# Editing a minibinder against a YjgH family protein

The target is a YjgH family protein from leotiomyceta.

Target sequence: MSTTGINPSRTKIRYTTGNPYEQRYGYDRAIRKGSFIFVSGTTAIDKTTGVLQAPGNAYDQAGFAMRECISAVEALDGKKEDICRIRIFVAGGACQKHDNTEAIGKQFRENFVTSLKDADVGIAATMIVVGEGGFVDPEMLVEVEVDAIVL

Starting binder sequence: GGDPNYEYHYSVVKVKDKAGKEKLLALDIIKIGDKVTLRAVLTNIDPAAPDFKQLKREYTFPKEELLAAMKDKKALAKLQKKAGKLINAQ

Co-folded model of the target and the binder:
Amino acid sequence: MSTTGINPSRTKIRYTTGNPYEQRYGYDRAIRKGSFIFVSGTTAIDKTTGVLQAPGNAYDQAGFAMRECISAVEALDGKKEDICRIRIFVAGGACQKHDNTEAIGKQFRENFVTSLKDADVGIAATMIVVGEGGFVDPEMLVEVEVDAIVL
Amino acid sequence: GGDPNYEYHYSVVKVKDKAGKEKLLALDIIKIGDKVTLRAVLTNIDPAAPDFKQLKREYTFPKEELLAAMKDKKALAKLQKKAGKLINAQ
Repeated sequence: MSTTGINPSRTKIRYTTGNPYEQRYGYDRAIRKGSFIFVSGTTAIDKTTGVLQAPGNAYDQAGFAMRECISAVEALDGKKEDICRIRIFVAGGACQKHDNTEAIGKQFRENFVTSLKDADVGIAATMIVVGEGGFVDPEMLVEVEVDAIVL
Repeated sequence: GGDPNYEYHYSVVKVKDKAGKEKLLALDIIKIGDKVTLRAVLTNIDPAAPDFKQLKREYTFPKEELLAAMKDKKALAKLQKKAGKLINAQ
């Protein structure tokens, strides 16, 4: 049923996918309210199958996760260059013997720095290594969230 | 880019479980240096359904068979059939 009369700038526009964690934990892939788009923490899950991709490879998982974040922004009528903030969570703990931060950082630069024209470059970024059991699936090596502003 | 010693091949095919219900079989062939492994994942068709479940298994196959499946569609189809039988026996 139509909700005519609702002011779109005051309402939340929801974007959801086939990623099973959305239904399981009751969250959306992304939310837009007015000019702001917020993308939930995103991993290398294939949203069409629910299967985590690229097990054992943080570079590839970061690529999948970052591209899904960009797709979510685009699904809510934003663009990659509208992304102003990225937070990157890296799997740590006793079982992680090598430093995946360099590989994930390379993927970040490829998606958000070297792939943009000079006028569009610029992003606030945080990378944090999370402790043992920090992700819901032990095969997850990286989780990414982004915020975008569409003016 | 990425790790030059890591190669990853991902495929998905529809299969039927013992009860004849359609499922998806995802295969991950992972090559790290000289070592090649296979991870199989059997899932419900709709990952967004509230009853969505996954069954994950690692299986040992001859290295040459896995490498062939990374490069050749007929070899991949044979591997998918073999892995499907193994995981459905679980």

All structures here are computed, as is every verdict on whether an edit strengthens, weakens or preserves binding; none is measured.

## The binder's loops and middle strands

The first mutant carries A48Y, and its predicted binding strength seems lower than that of the parent sequence, here the starting design. In a binder loop, A48 rests against target G18. The tyrosine keeps that contact, reaches target Q23 and hydrogen-bonds to the backbone of target T17. However, binder P47 trades target T48 and T49 for P20, and binder F52 leaves target G50. The large ring may gain its contacts by pulling the loop out of place.

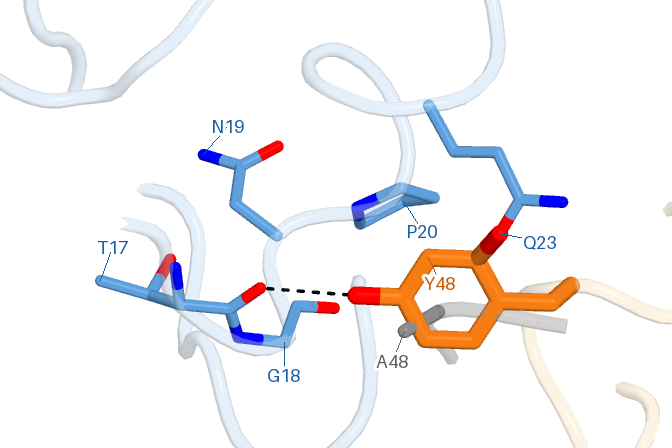
A48Y near target T17, G18 and Q23, with the old side chain gray, the new one orange and target residues blue. These views use one predicted model apiece and draw its polar contacts as dashes; some don't hold up in repeat predictions, and the text doesn't count them.

Here I30A with R39I lowers predicted binding. On the binder's second strand, I30 lies against target P55, which alanine no longer steadily reaches. On the third, R39 touches the same proline, hydrogen-bonds to the backbone of target L52 and forms a salt bridge with target E139. Isoleucine retains only the proline contact. Either the lost packing or the lost polar bonds could be responsible.

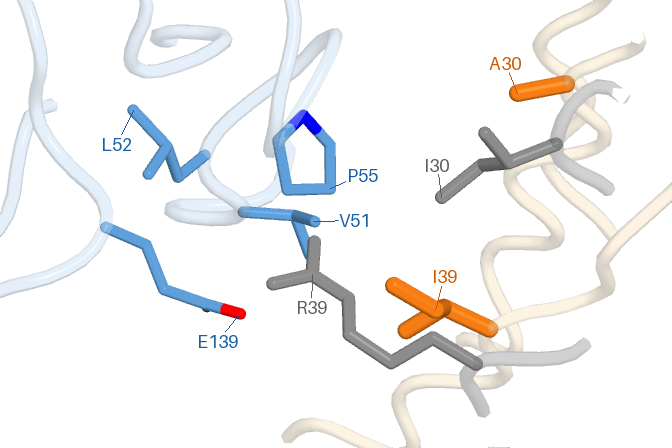
I30A and R39I with target L52, P55 and E139.

I'd call D3H neutral for predicted binding. Near the binder's N-terminus, D3 only grazes target N57, whereas histidine settles against target Y59. A ring contact on this peripheral loop apparently adds little, and the edit is not kept.

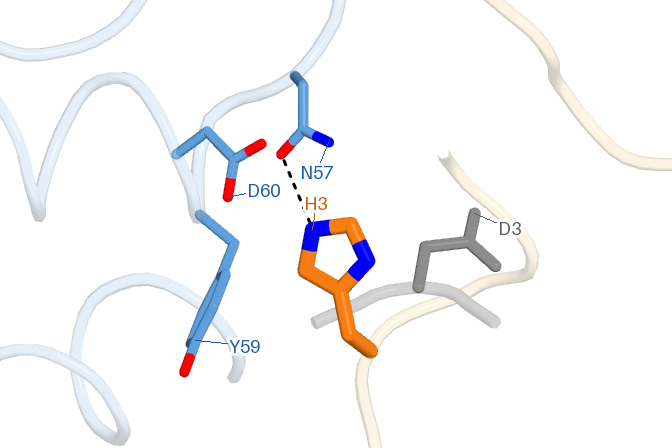
D3H with target N57, Y59 and D60.

What I30V with F52V produces in the model is weaker binding. The shorter V30 only brushes target P55. Binder F52 spans target P20 and G50 from its loop, while valine gives up both for a faint touch on target R24. Both edits remove hydrophobic surface, a plausible cost that cannot be divided between them.

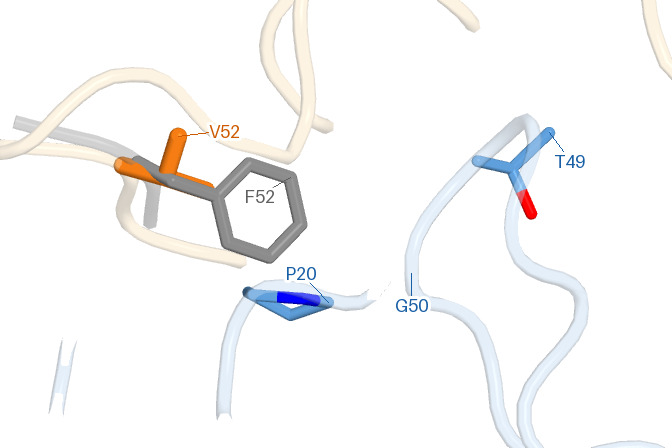
F52V with target P20, T49 and G50.

The pair V41T and Q54M probably improves binding, by prediction. On the binder's third strand, threonine sits against target V51 just as valine does. On the fourth, Q54 exchanges a hydrogen bond to the backbone of target G50 for methionine packing across G50 and V51. A flexible nonpolar chain may suit this patch, though neither edit is tested alone. The gain comes despite binder A26 and D28 loosening from target V51 and P55, respectively, and binder R39 losing its bond to target L52. Both edits enter the parent sequence.

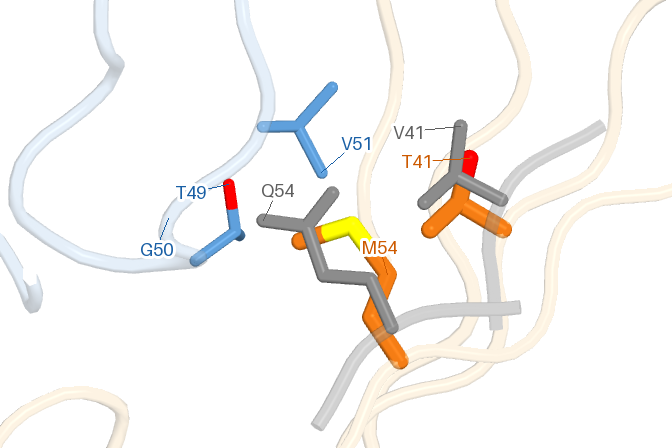
Q54M and V41T with target T49, G50 and V51.

## The first strand and the N-terminus

Predicted binding strength for the Y6L and A48N mutant seems far lower than for the parent sequence. Binder Y6 ordinarily hydrogen-bonds to the backbone of target P55 and leans on target N57, while binder A48 meets target G18. Leucine cannot make that bond, and asparagine adds polar bulk to the loop. The mutant has no reliable modelled placement, so these remain only possible causes.

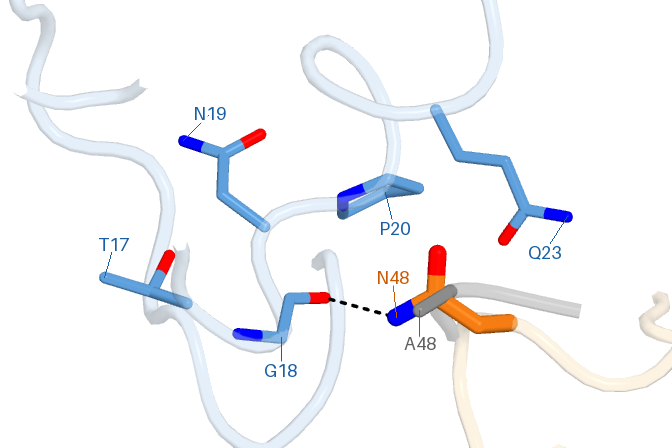
A48N with target T17, G18, P20 and Q23.

Here Y6S with Y8H sharply lowers predicted binding. S6 hydrogen-bonds to target N57 but lacks the tyrosine's bond to the target P55 backbone. Binder Y8 covers target Q53, A54 and P55 and bonds to the A54 backbone; histidine touches target A54, D60 and F64 without that bond. The smaller polar side chains seem unable to replace the tyrosines' combination of reach and broad rings.

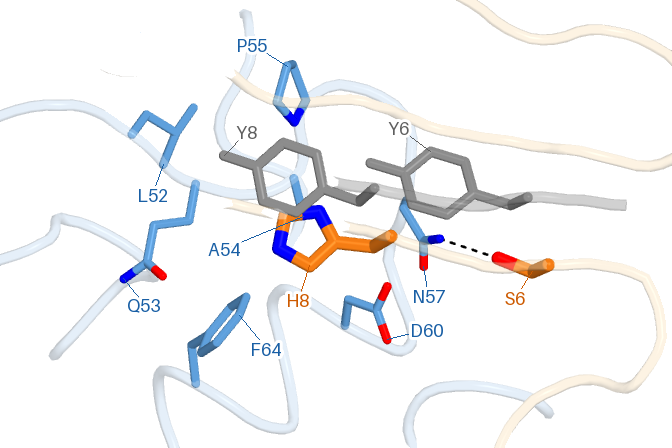
Y6S and Y8H with target A54, P55, N57, D60 and F64.

I'd call Y10D a heavy loser for predicted binding. Binder Y10 lies against target D46 and hydrogen-bonds to both D46 and T49. With aspartate, the model finds no convincing arrangement of the complex. The edit removes the ring, shortens the reach and would put a negative charge near the target's own aspartate, any of which could hurt.

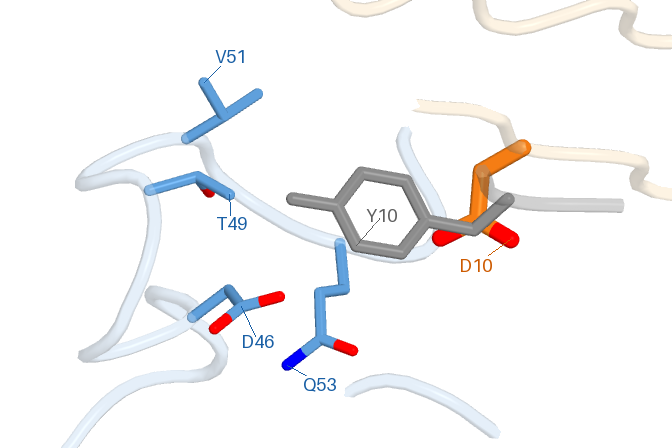
Y10D with target D46, T49, V51 and Q53.

What G2S with K21N produces is essentially unaltered predicted binding. Serine firms up binder G2's slight contact with target Y59, and binder position 21, on the second strand, has no lasting target contact as either residue. As with D3H, touching target Y59 brings no evident benefit. The parent sequence stands.

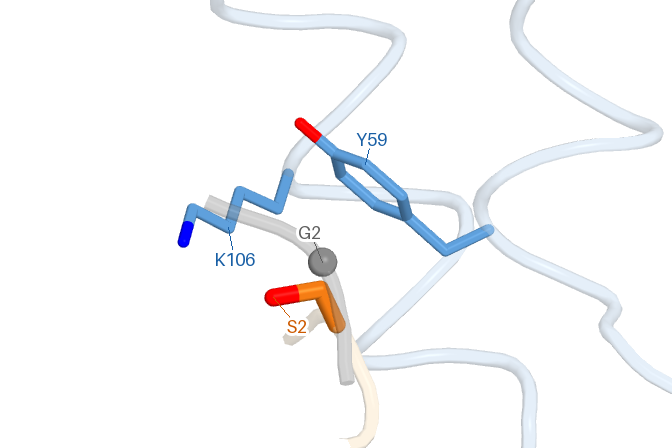
G2S with target Y59 and K106.

G1M with Y8V probably impairs binding, according to the model. Binder residue 1 skims target Y59 and K106 either way. V8 retains target A54 packing but loses Q53, P55 and the backbone hydrogen bond. Elsewhere, binder I30 leaves target P55, while binder A26 and F52 pick up target V51 and G50, respectively. The missing tyrosine is the likelier cause, although it is not isolated.

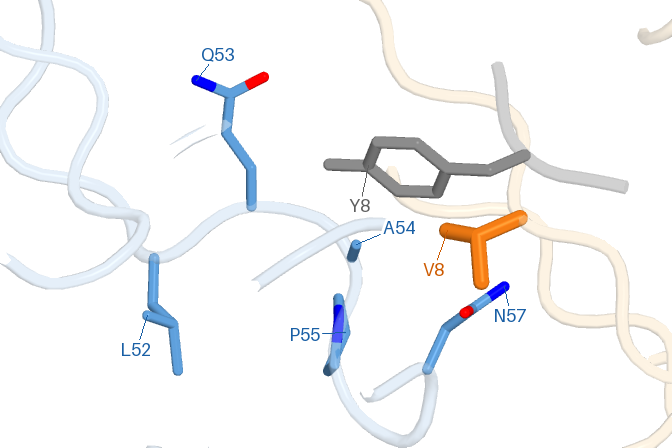
Y8V with target Q53, A54, P55 and N57.

## Around the target's T48 to P55 loop and E139

Computed binding strength for the R39K mutant seems lower than for the parent sequence. Lysine preserves the salt bridge to target E139 and adds packing on target P55, and binder K56 pairs with target D137. Only binder M54's contact with target V51 disappears. These contacts do not readily explain the decline, but positive charge alone appears insufficient to replace arginine.

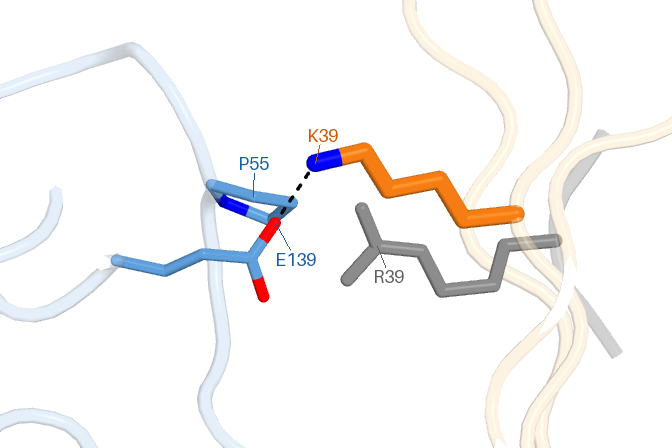
R39K with target P55 and E139.

Here G1M with M54V greatly lowers predicted binding. Binder G1 is marginal, near target Y59 and K106, whereas binder M54 covers target G50 and V51. No dependable binding pose emerges. Short, branched valine may fail to span the patch that methionine covers, but G1M is never tested alone and could contribute.

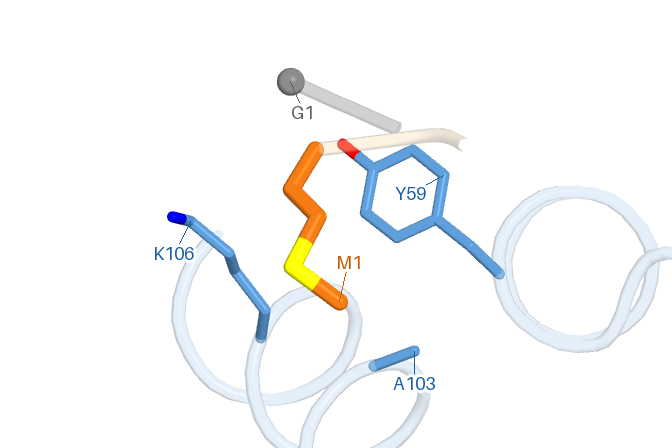
G1M with target Y59, A103 and K106.

I'd call L24V with N88L a winner for predicted binding. On the binder's second strand, valine touches target T49 just as leucine does. Binder position 88, in the second helix, stays clear of the target before and after. The contacts leave the gain unexplained; leucine's greater helix propensity might help the binder's fold, but that is conjecture. Both edits are carried forward.

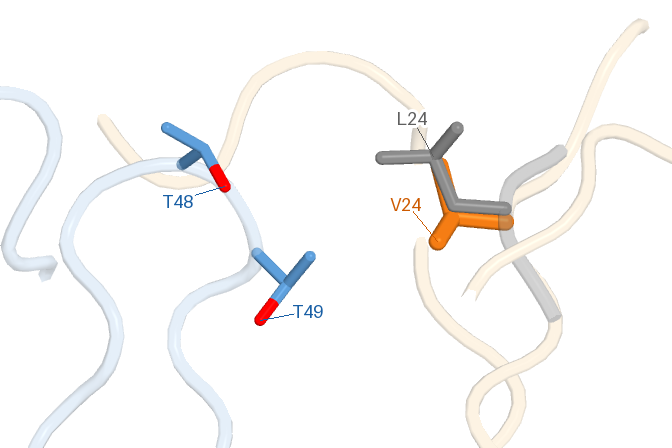
L24V with target T48 and T49.

What P47K with A48S produces is much weaker predicted binding. Binder P47 nestles against target G18, T48 and T49, with binder A48 also on G18. Neither replacement holds a target contact, and a new hydrogen bond from binder T43 to the target T49 backbone does not compensate. Losing proline's rigidity and compact nonpolar surface may release the loop, though serine could share the blame.

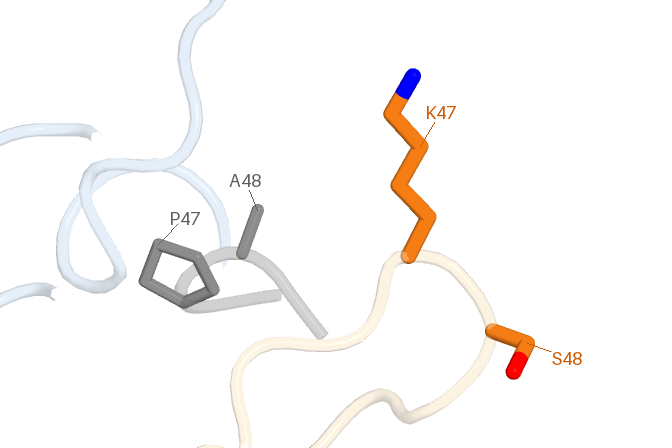
P47K and A48S, with the old binder laid onto the new pose and no target residue close enough to draw.

## The pocket at target D46 and the neighboring loop

Y10F with A26G probably impairs binding severely, as modelled. Phenylalanine keeps the ring that binder Y10 lays against target D46 and Q53, but lacks the hydroxyl that bonds to target D46 and T49. Binder A26 is only just in reach of target V51, yet glycine could destabilize its strand. The complex has no trustworthy pose, so the hydroxyl is a suspect rather than an established cause.

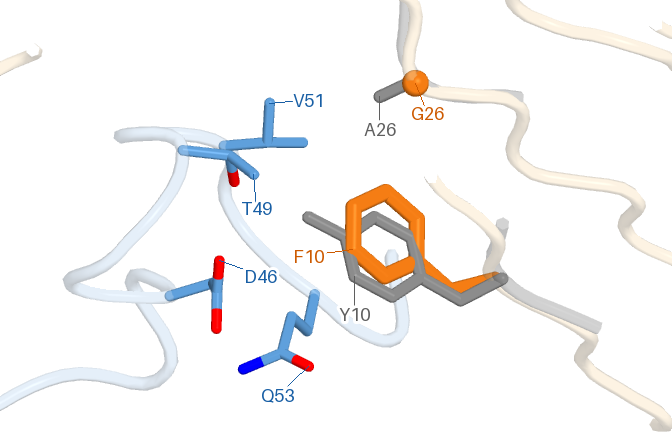
Y10F and A26G with target D46, T49, V51 and Q53.

Predicted binding strength for the Y10W mutant seems far lower than for the parent sequence. Again the binder finds no credible placement. Tryptophan is aromatic and can donate a hydrogen bond, but it is bulkier and holds its donor in a different place. Together with Y10D, this suggests that the site at target D46 and T49 needs tyrosine's particular geometry.

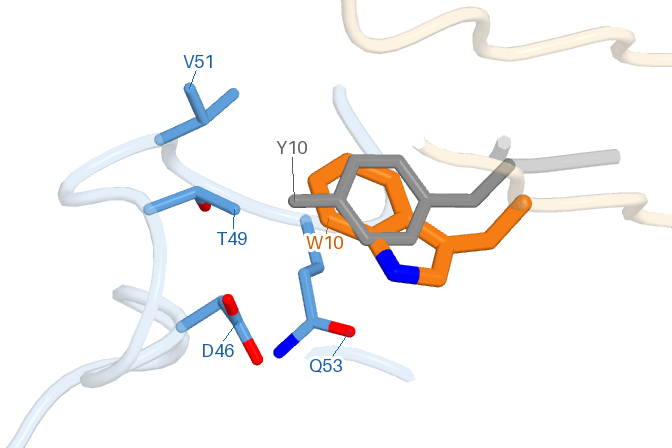
Y10W with target D46, T49, V51 and Q53.

Here D28Q raises predicted binding substantially. On the binder's second strand, D28 makes only glancing contact with target V51. Glutamine hydrogen-bonds to the backbone of target L52 and packs against target P55. Its extra length and neutral amide, which can donate a hydrogen bond as aspartate cannot, plausibly suit this exposed backbone. Around it, binder Y6 gains contact with target A54, binder Y8 bonds to target Q53, and binder R39 touches target P55. Binder K56 loses its salt bridge to target E139. The edit joins the parent sequence.

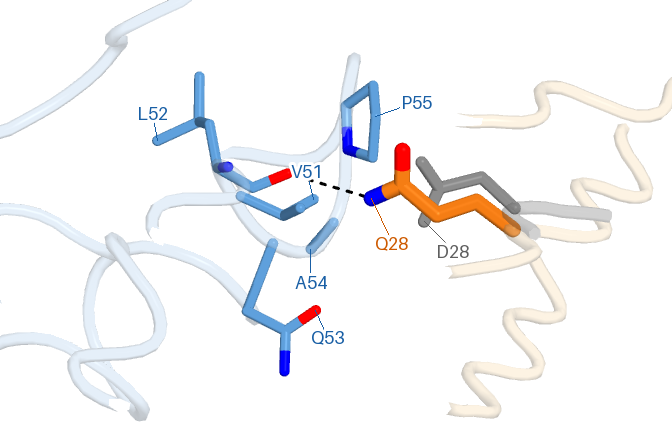
D28Q with target V51, L52, A54 and P55.

I'd call Y10L with R39Y a clear loser, with far weaker predicted binding. L10 still touches target D46, but gives up both hydrogen bonds and the packing on target V51 and Q53. Y39 holds neither target P55 nor E139. Binder Y8 also loses its bonds to target Q53 and A54, and binder Q28 shifts its packing from target P55 to V51. Binder K56 regains target E139 without rescuing the mutant. Disturbing two anchors seems to unsettle their neighbors too.

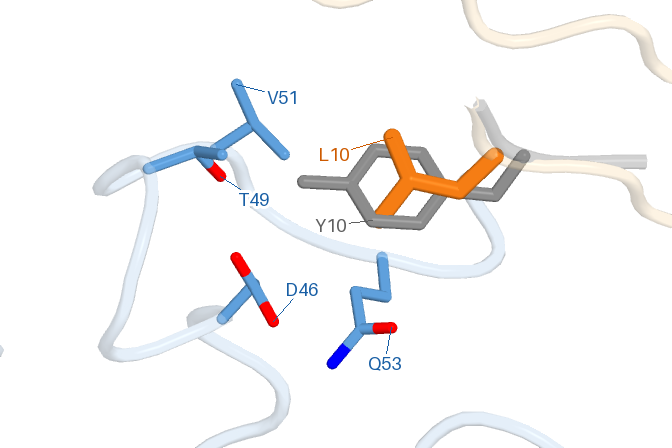
Y10L with target D46, T49, V51 and Q53.

## What the target asks of a binder

The best design overall carries L24V, D28Q, V41T, Q54M and N88L. It is predicted to bind far better than the starting design, with a confidently modelled interface.

Final binder sequence: GGDPNYEYHYSVVKVKDKAGKEKVLALQIIKIGDKVTLRATLTNIDPAAPDFKMLKREYTFPKEELLAAMKDKKALAKLQKKAGKLILAQ

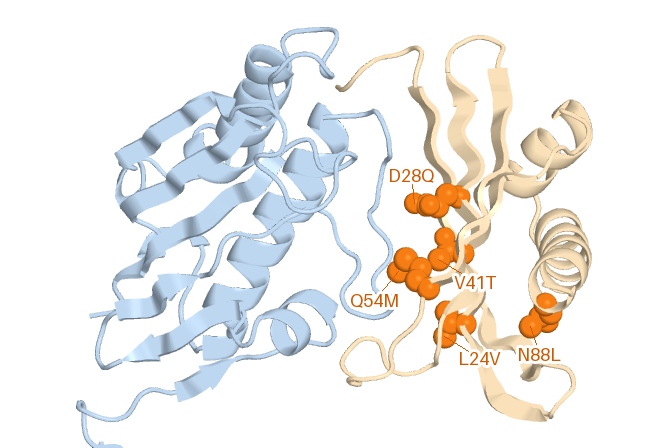
The final complex, with the target pale blue, the binder pale orange and side chains that differ from the start as orange spheres.

The predictions favor a binder sheet that grips the target loop from D46 to N57 with three tyrosines. Binder Y10 bonds to target D46 and T49, while binder Y8 and Y6 bond to the backbones of target A54 and P55. Every mutant replacing one of them fares worse, although only Y10 is edited alone.

Beside them, the predictions favor a neutral glutamine at binder position 28 to reach the target L52 backbone, isoleucine at 30 against target P55, and arginine at 39 facing target E139. Target G50 and V51 appear to suit a long nonpolar side chain such as binder M54, with T41 alongside, and binder valines 12 and 24 lie near target T49. In the binder's loop, compact P47 and A48 and aromatic F52 cover the target's G18 and P20 region.

The changes to avoid, on these predictions, are replacing the tyrosines, trimming hydrophobic contacts, substituting even lysine for binder R39, and putting bulky or polar residues at binder positions 47 and 48. Extra contacts with target Y59 bring no predicted gain.